# Fitting a helical minibinder to a response regulator

The site on this target, a DNA-binding response regulator from Chloroflexota, poses a problem of mixed chemistry. Nonpolar side chains on a helix and a nearby loop lie among acidic and basic ones, so a binder has to cover greasy surface without stranding the charges around it. All structures and binding effects here come from computation, and however reasonable they look, they are unmeasured predictions.

Target sequence: MAMKILVIEDDPDILEVISLSVRMGLPQAEIVSASLGRRGIEMLRELVPDIALLDLLLPDINGFEVLSEIRSFSNVPVIIITVKGDEMDRVRGLELGADDYIVKPFSHMELVARLRTVLRRAKAAETMLPATLERGGLWINFRSQEVKVHGREVNLTPTQYKLLCELATNSGRTLSQKALVERVWGEEFLNDANVVKVHMHRLRRKIGDNPKNPHTIITVPGKGYKFRAPE

Starting minibinder, 76 residues: MSDEEIERLEQAFGDMLEGVHELLMIVLEALEEAERRGDRGARELRRIIRVLRRFEIAILRILVRLQEEEERRERR

Folding the sequences together gives this model.
């Protein structure tokens, strides 16, 4: 089965640039597209693509609403497309569960590089750890990427999953923000001050860990984050 | 067409594409300013962006064809 990329974009010229860029850099990939946000949600549910590109500026509904709805049922990797100078939209998108962002205008090389990075992270999360790990109420199956908290399945995005895995496999040790950025996103994101904080907040909520009084993932002031060892 | 000619064309069209992308950045910044002011010039800037994006698409199509030709020759 060819890799499937869903593009939710209403501008046909931008869609054509994306299609040509993918053909150059990911020639085995198939693009499927929707020009409306609601249709994009339907297609994502029906086709289960390997990754989605989501333009925040859509004619029918707000792209943030599209992202929120996708995250209510899917952990598919999502890269949002945003405009230059809109730092608040980038932070909001990452907080709502996007795995990365790209700023218009973008080069074909930048688009392909970000697609490859997000796809590589999703695949790598499956292969490097023992088959399962259990800590307190948290259970992780590294082969299936299933996560359960007190027996209840929890749906994490690929980025949230990798962040959890890095912390859980280093239980009891403090990982600096810089180390987490390098391990989860790569060196090119070291200057993005909010990426770990946004994803950590979302992760804590999904595993039932209160960000204001955490019992599982602990912020160590001035040093980083630590996964609490089970009792 | 020779392998050297393909490589030279790829470089030349790649350089053109970088120039088009730089122009798009400049014109998009100008459009943001014109739209903030409600300036009549915003309409013309949008037309220029459309032309530049279509030029970008044309160059990308050429680069895809050159890349596919190069791959075909490597398989022989």
């Amino acid at each position: 089965m060819a890799m499937k990329i869903l593009v939710i974009e209403d501008d046909p010229d931008i869609l054509e640039v994306i299609s040509l860029s993918v053909r150059m850099g990911l020639p085995q990939a198939e693009i499927v597209s929707a020009s409306l946000g609601r249709r994009g949600i339907e297609m994502l549910r029906e086709l289960v693509p390997d990754i989605a590109l989501l333009d925040l500026l859509l004619p029918d509904i707000n792209g943030f609403e599209v992202l929120s709805e996708i995250r209510s049922f899917s952990n598919v990797p999502v890269i949002i497309i945003t405009v230059k100078g809109d730092e608040m939209d980038r932070v909001r998108g990452l907080e709502l569960g996007a795995d990365d962002y790209i700023v218009k205008p973008f080069s074909h090389m930048e688009l392909v590089a970000r697609l490859r990075t997000v796809l590589r992270r999703a695949k790598a999360a499956e292969t490097m750890l023992p088959a399962t790990l259990e800590r307190g109420g948290l259970w992780i199956n590294f082969r299936s990427q299933e996560v359960k908290v007190h027996g209840r399945e929890v749906n994490l995005t690929p980025t949230q999953y990798k962040l959890l895995c890095e912390l859980a496999t280093n239980s009891g040790r403090t990982l600096s923000q810089k180390a987490l950025v390098e391990r989860v996103w790569g060196e090119e994101f070291l200057n993005d001050a909010n990426v770990v904080k946004v994803h950590m907040h979302r992760l804590r909520r999904k595993i039932g860990d209160n960000p204001k009084n955490p019992h599982t993932i602990i912020t160590v002031p001035g040093k980083g984050y630590k996964f609490r060892a089970p009792e | 067409m020779s392998d050297e000619e393909i490589e030279r064309l790829e470089q030349a069209f790649g350089d053109m594409l970088e120039g088009v992308h730089e122009l798009l950045m400049i014109v998009l910044e100008a459009l943001e300013e014109a739209e903030r002011r409600g300036d009549r010039g915003a309409r013309e800037l949008r037309r220029i962006i459309r032309v530049l994006r279509r030029f970008e698409i044309a160059i990308l199509r050429i680069l895809v064809r050159l890349q596919e030709e190069e791959e075909r020759r490597e398989r022989r």

The binder's first helix faces the target's Lys84, Pro105, Phe106 and His108, while its second runs along the target from Asp11 to Met24. Each mutant is made from, and compared with, the parent sequence, meaning the best design up to that point.

## H21F

Binder His21, in the first helix, lies against target Pro105 and Phe106 and hydrogen-bonds to the Pro105 backbone. With phenylalanine here, the mutant is predicted to bind better and becomes the parent sequence.

Phe21 gives up the hydrogen bond, keeps both neighbors and adds target Ser107. Elsewhere, binder Arg53 loses contact with target Ile14. A nonpolar side chain probably suits this loop better than a polar imidazole.

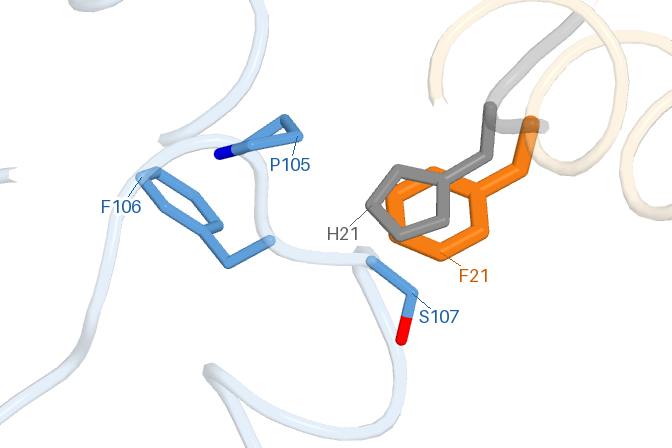
H21F beside target Pro105, Phe106 and Ser107, with the old side chain gray, the new one orange and target residues blue. Only one of the repeated predictions is pictured each time, with dashes for its possible hydrogen bonds; the description keeps to bonds found in a majority of the models.

## E32Q and I57H

Binder Glu32, in the first helix, only grazes target Lys84, while Ile57, in the second, rests on target Asp13, Glu16 and Val17. The double mutant scores far below the parent sequence and is dropped.

No reliable binding arrangement emerges. Putting a polar ring in Ile57's well-engaged position is the likelier cause, but the mutations are not tested separately.

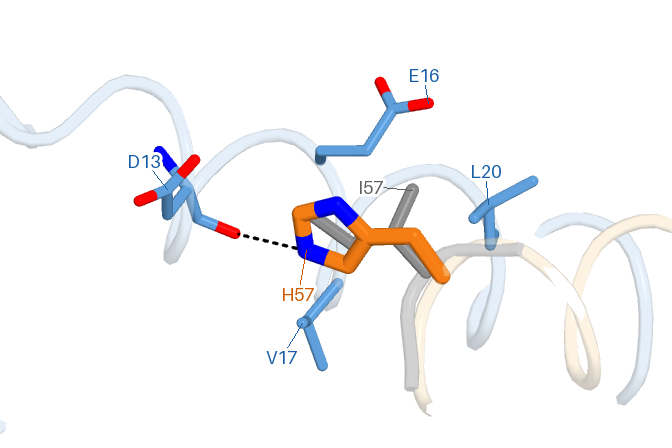
I57H with target Asp13, Glu16, Val17 and Leu20.

## R53Y

In the parent sequence, binder Arg53 on the second helix makes only glancing contact with target Asp13. Tyrosine is predicted to be helpful, and the mutation is carried forward.

Tyr53 settles against target Ile14, and binder Arg50 gains salt bridges to target Asp11 and Asp13, although binder Val64 loses target Leu20. The ring may cover nonpolar surface while leaving the acids to a better-placed arginine.

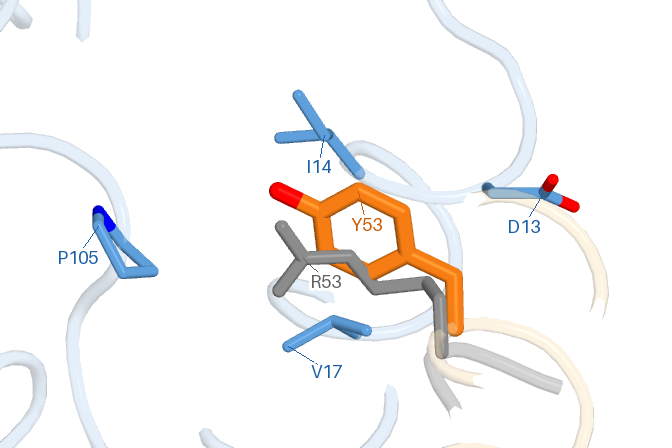
R53Y with target Asp13, Ile14, Val17 and Pro105.

## V64T and Q67M

Farther along the second helix, binder Val64 touches target Arg23 and Met24. Binder Gln67 also touches Met24 and hydrogen-bonds to its backbone. Together these mutations are predicted to be very harmful, and neither is kept.

Thr64 retains only Arg23, while Met67 stays against Met24 without the hydrogen bond. Lost nonpolar contact, the lost bond or both could be responsible.

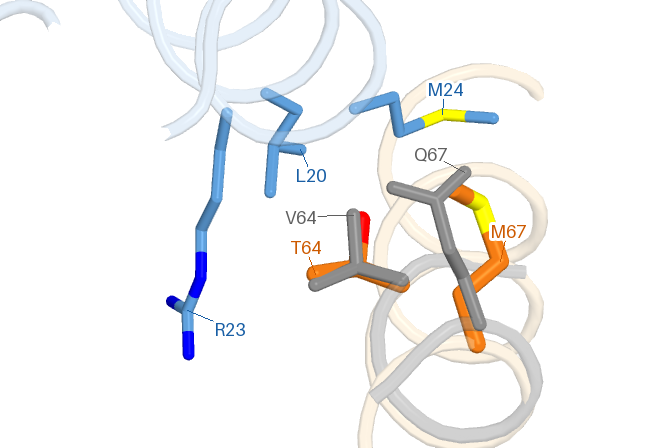
V64T and Q67M with target Leu20, Arg23 and Met24.

## F55E

Binder Phe55 belongs to the second helix but has no lasting contact with the target. Glutamate is predicted to be harmless, with no real gain, so the parent sequence stands.

Glu55 also stays clear of the target, which probably explains why such a large chemical change matters so little.

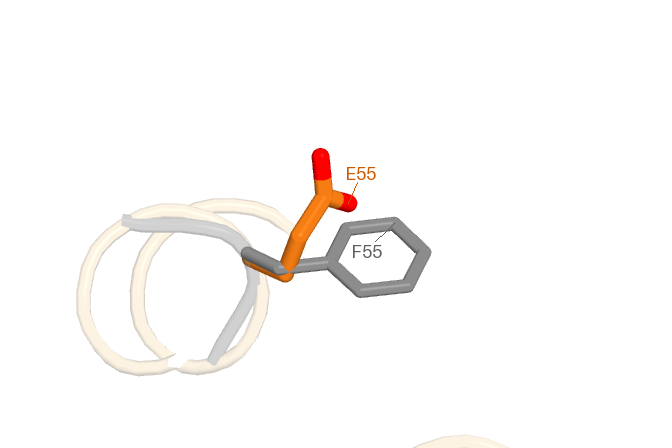
F55E, with no target residue near enough to be drawn.

## R54H and L60R

Binder Arg54 forms a salt bridge with target Asp13, and Leu60, in the middle of the same helix, nestles against target Val17, Leu20 and His108. This mutant is predicted to bind far worse and is discarded.

Its position on the target becomes uncertain. Histidine is shorter than arginine and mostly neutral, while Arg60 would bring charge into a largely nonpolar patch. Either could be costly.

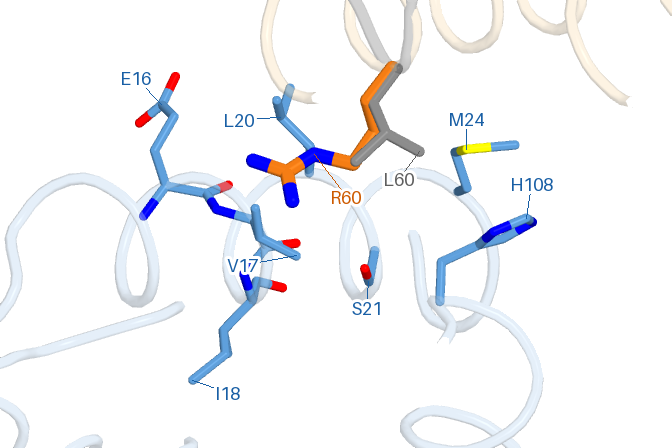
L60R, overlaid on the earlier design's pose, with target Glu16, Val17, Ile18, Leu20, Ser21, Met24 and His108.

## F21E

Binder Phe21 covers target Pro105, Phe106 and Ser107. Changing it to glutamate gives a mutant that scores far below the parent sequence, so phenylalanine stays.

Glu21 touches Ser107 and hydrogen-bonds to target His108, including its backbone, but leaves Pro105 and Phe106. The new bonds apparently cannot repay the lost nonpolar contact and the cost of taking a carboxylate out of water.

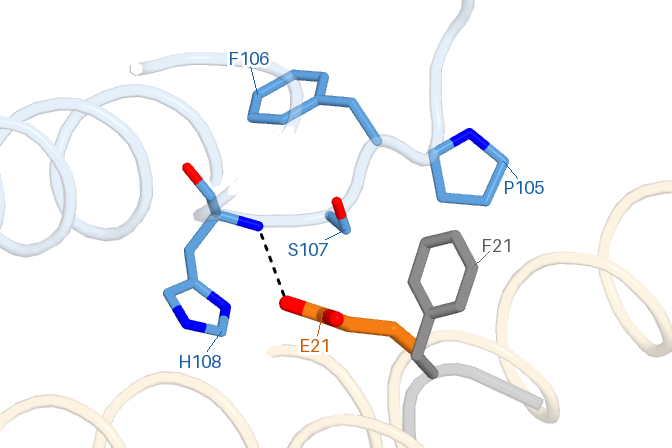
F21E with target Pro105, Phe106, Ser107 and His108.

## R50Y

Binder Arg50, on the second helix, pairs with target Asp11 and Asp13. Tyrosine here is predicted to bind worse and is not adopted.

Tyr50 finds no persistent partner on the target. Removing a positive charge from beside this acidic patch is a plausible reason for the decline.

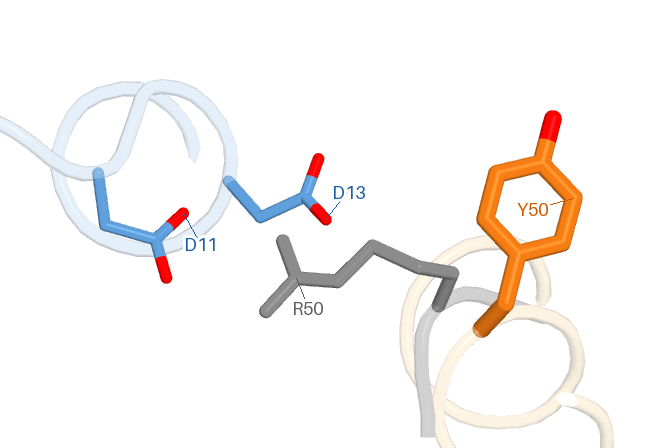
R50Y with target Asp11 and Asp13.

## V64L

Binder Val64, against target Arg23 and Met24, now changes alone, to the larger leucine. The mutant scores level with the parent sequence, which is retained.

Leu64 keeps both contacts, while binder Leu63 loses its contact with Met24. The position seems to accept extra nonpolar bulk without profiting from it.

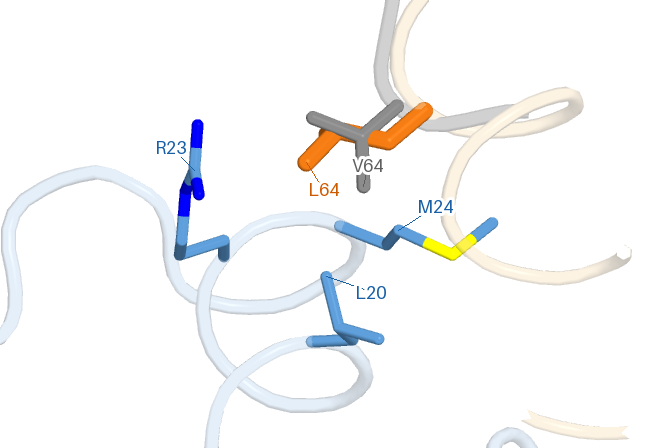
V64L with target Leu20, Arg23 and Met24.

## L60M

Binder Leu60 sits against target Val17, Leu20 and His108. Methionine leaves predicted binding about the same and is not taken up.

Met60 keeps Val17 and Leu20 but trades His108 for target Ser21 and Met24. Binder Ile57 gains target Leu20, while binder Met25 and Glu56 lose target Pro105 and Val17, respectively. The flexible, still nonpolar side chain appears to redistribute contacts with no net benefit.

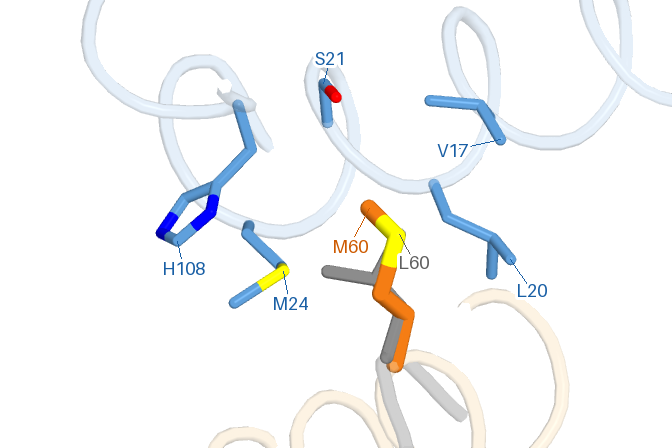
L60M with target Val17, Leu20, Ser21, Met24 and His108.

## F21P

Proline replaces binder Phe21, the ring that meets target Pro105, Phe106 and Ser107. The mutation is predicted to be roughly neutral, and the parent sequence is unchanged.

Pro21 holds on to Phe106 and Ser107 but not Pro105, and binder Met25 gains target Lys84. Nonpolar character may therefore matter more here than aromaticity. Proline usually strains a helix, and the contacts do not explain why no penalty appears.

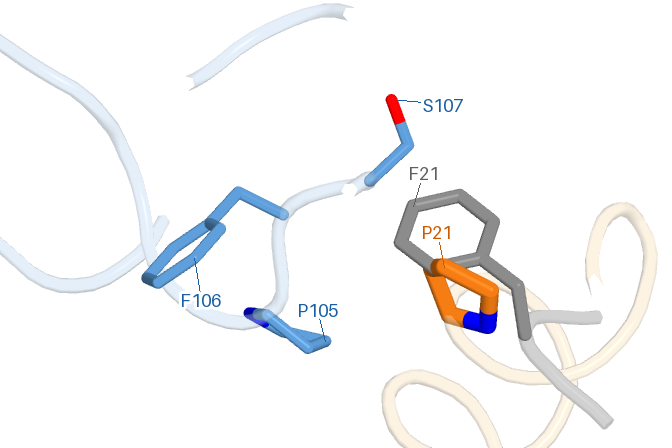
F21P with target Pro105, Phe106 and Ser107.

## F21Y and I57K

Binder Phe21 lies along the target's Pro105 to Ser107 loop, and binder Ile57 against target Asp13, Glu16 and Val17. The mutant is predicted to bind far worse and is set aside.

It has no dependable modelled placement. Lysine might seem suited to the nearby acids, but it removes a branched hydrocarbon from Val17, as histidine did earlier. The new hydroxyl on Tyr21 could also contribute, so the blame cannot be assigned.

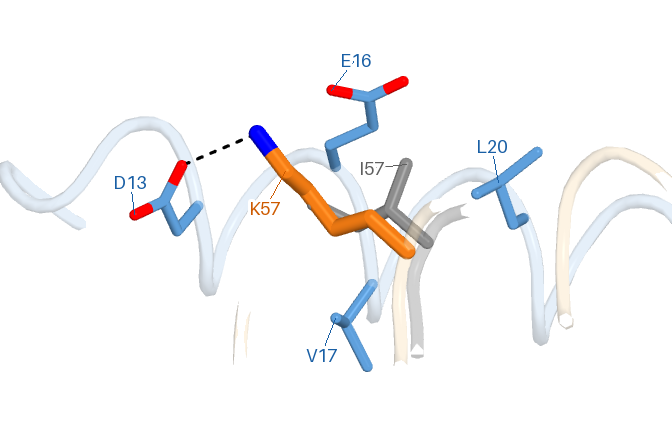
I57K with target Asp13, Glu16, Val17 and Leu20.

## L28S and R54K

Binder Leu28, in the first helix, touches target Pro105, and binder Arg54, in the second, is salt-bridged to target Asp13. The pair scores above the parent sequence and replaces it.

Ser28 still touches Pro105, and Lys54 preserves the salt bridge. With the same partners before and after, the contacts do not account for the gain, and neither mutation can be credited alone.

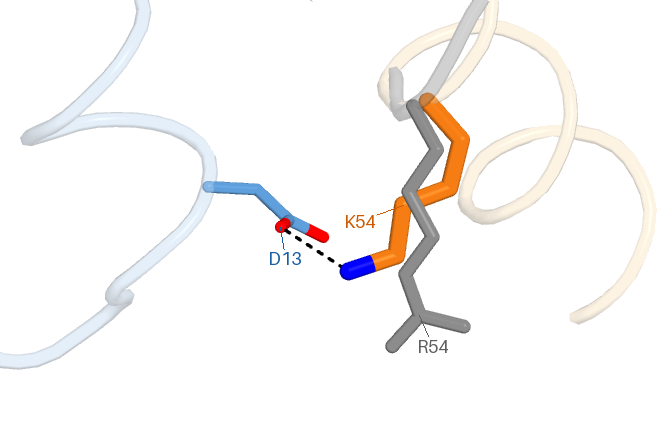
R54K with target Asp13.

## Q67W

Binder Gln67 lies against target Met24 and hydrogen-bonds to its backbone. Tryptophan is predicted to be harmful, so glutamine remains.

Trp67 merely brushes Met24, and the bond is gone. Methionine lost that bond too, which suggests that a slender hydrogen-bond donor suits this spot better than added hydrophobic surface.

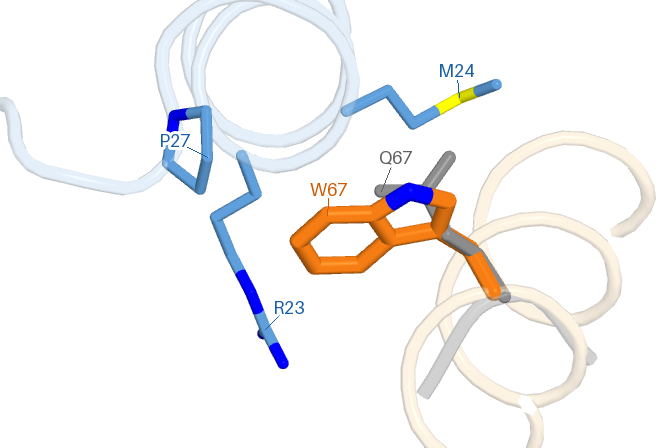
Q67W with target Arg23, Met24 and Pro27.

## R50K

Binder Arg50 still bridges target Asp11 and Asp13. With lysine, the mutant scores about even with the parent sequence, and arginine is kept.

Lys50 makes no stable contact with the target, so these particular salt bridges appear dispensable. Tyrosine also lost them, in an earlier parent sequence, and was predicted to be harmful. The difference may be that lysine keeps a positive charge near the acids.

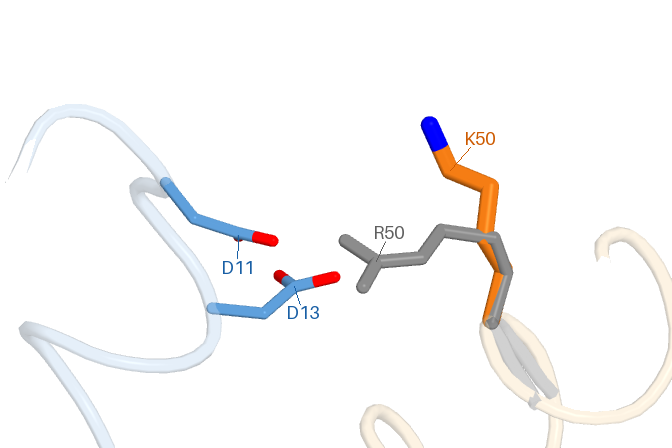
R50K with target Asp11 and Asp13.

## What the target asks of a binder

The best design carries H21F, L28S, R53Y and R54K. It is predicted to bind far better than the starting design, with a confidently modelled interface.

Final sequence: MSDEEIERLEQAFGDMLEGVFELLMIVSEALEEAERRGDRGARELRRIIRVLYKFEIAILRILVRLQEEEERRERR

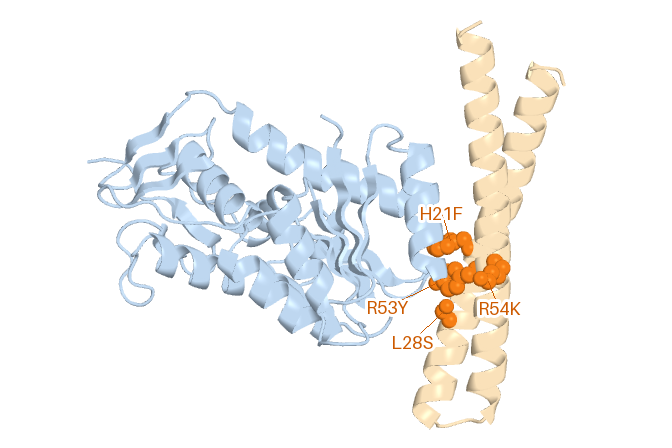
The final complex, with the target pale blue, the binder pale orange and side chains that differ from the start as orange spheres.

The predictions favor nonpolar cover for the middle of the site. On the binder's first helix, Phe21 meets the target's Pro105 to Ser107 loop, flanked by Leu17 at target His108 and by Leu24 and Ser28 at target Pro105. On the second, Tyr53 covers target Ile14, and Ile57, Leu60, Leu63 and Val64 follow the target from Val17 to Met24. Methionine at binder position 60 and leucine at 64 are tolerated without gain.

Around this core, the modelled interface matches charges. Binder positions 50 and 54 appear to suit positive side chains near target Asp11 and Asp13. Binder Arg61, Glu68 and Glu29 pair with target Glu16, Arg23 and Lys84, respectively, though these go untested. Binder position 67 favors glutamine, which can bond to the backbone of target Met24.

The predictions argue against glutamate at binder position 21, tyrosine at 50 and tryptophan at 67. They also caution against polar or charged residues at 57, 60 and 64, though that evidence comes only from double mutants.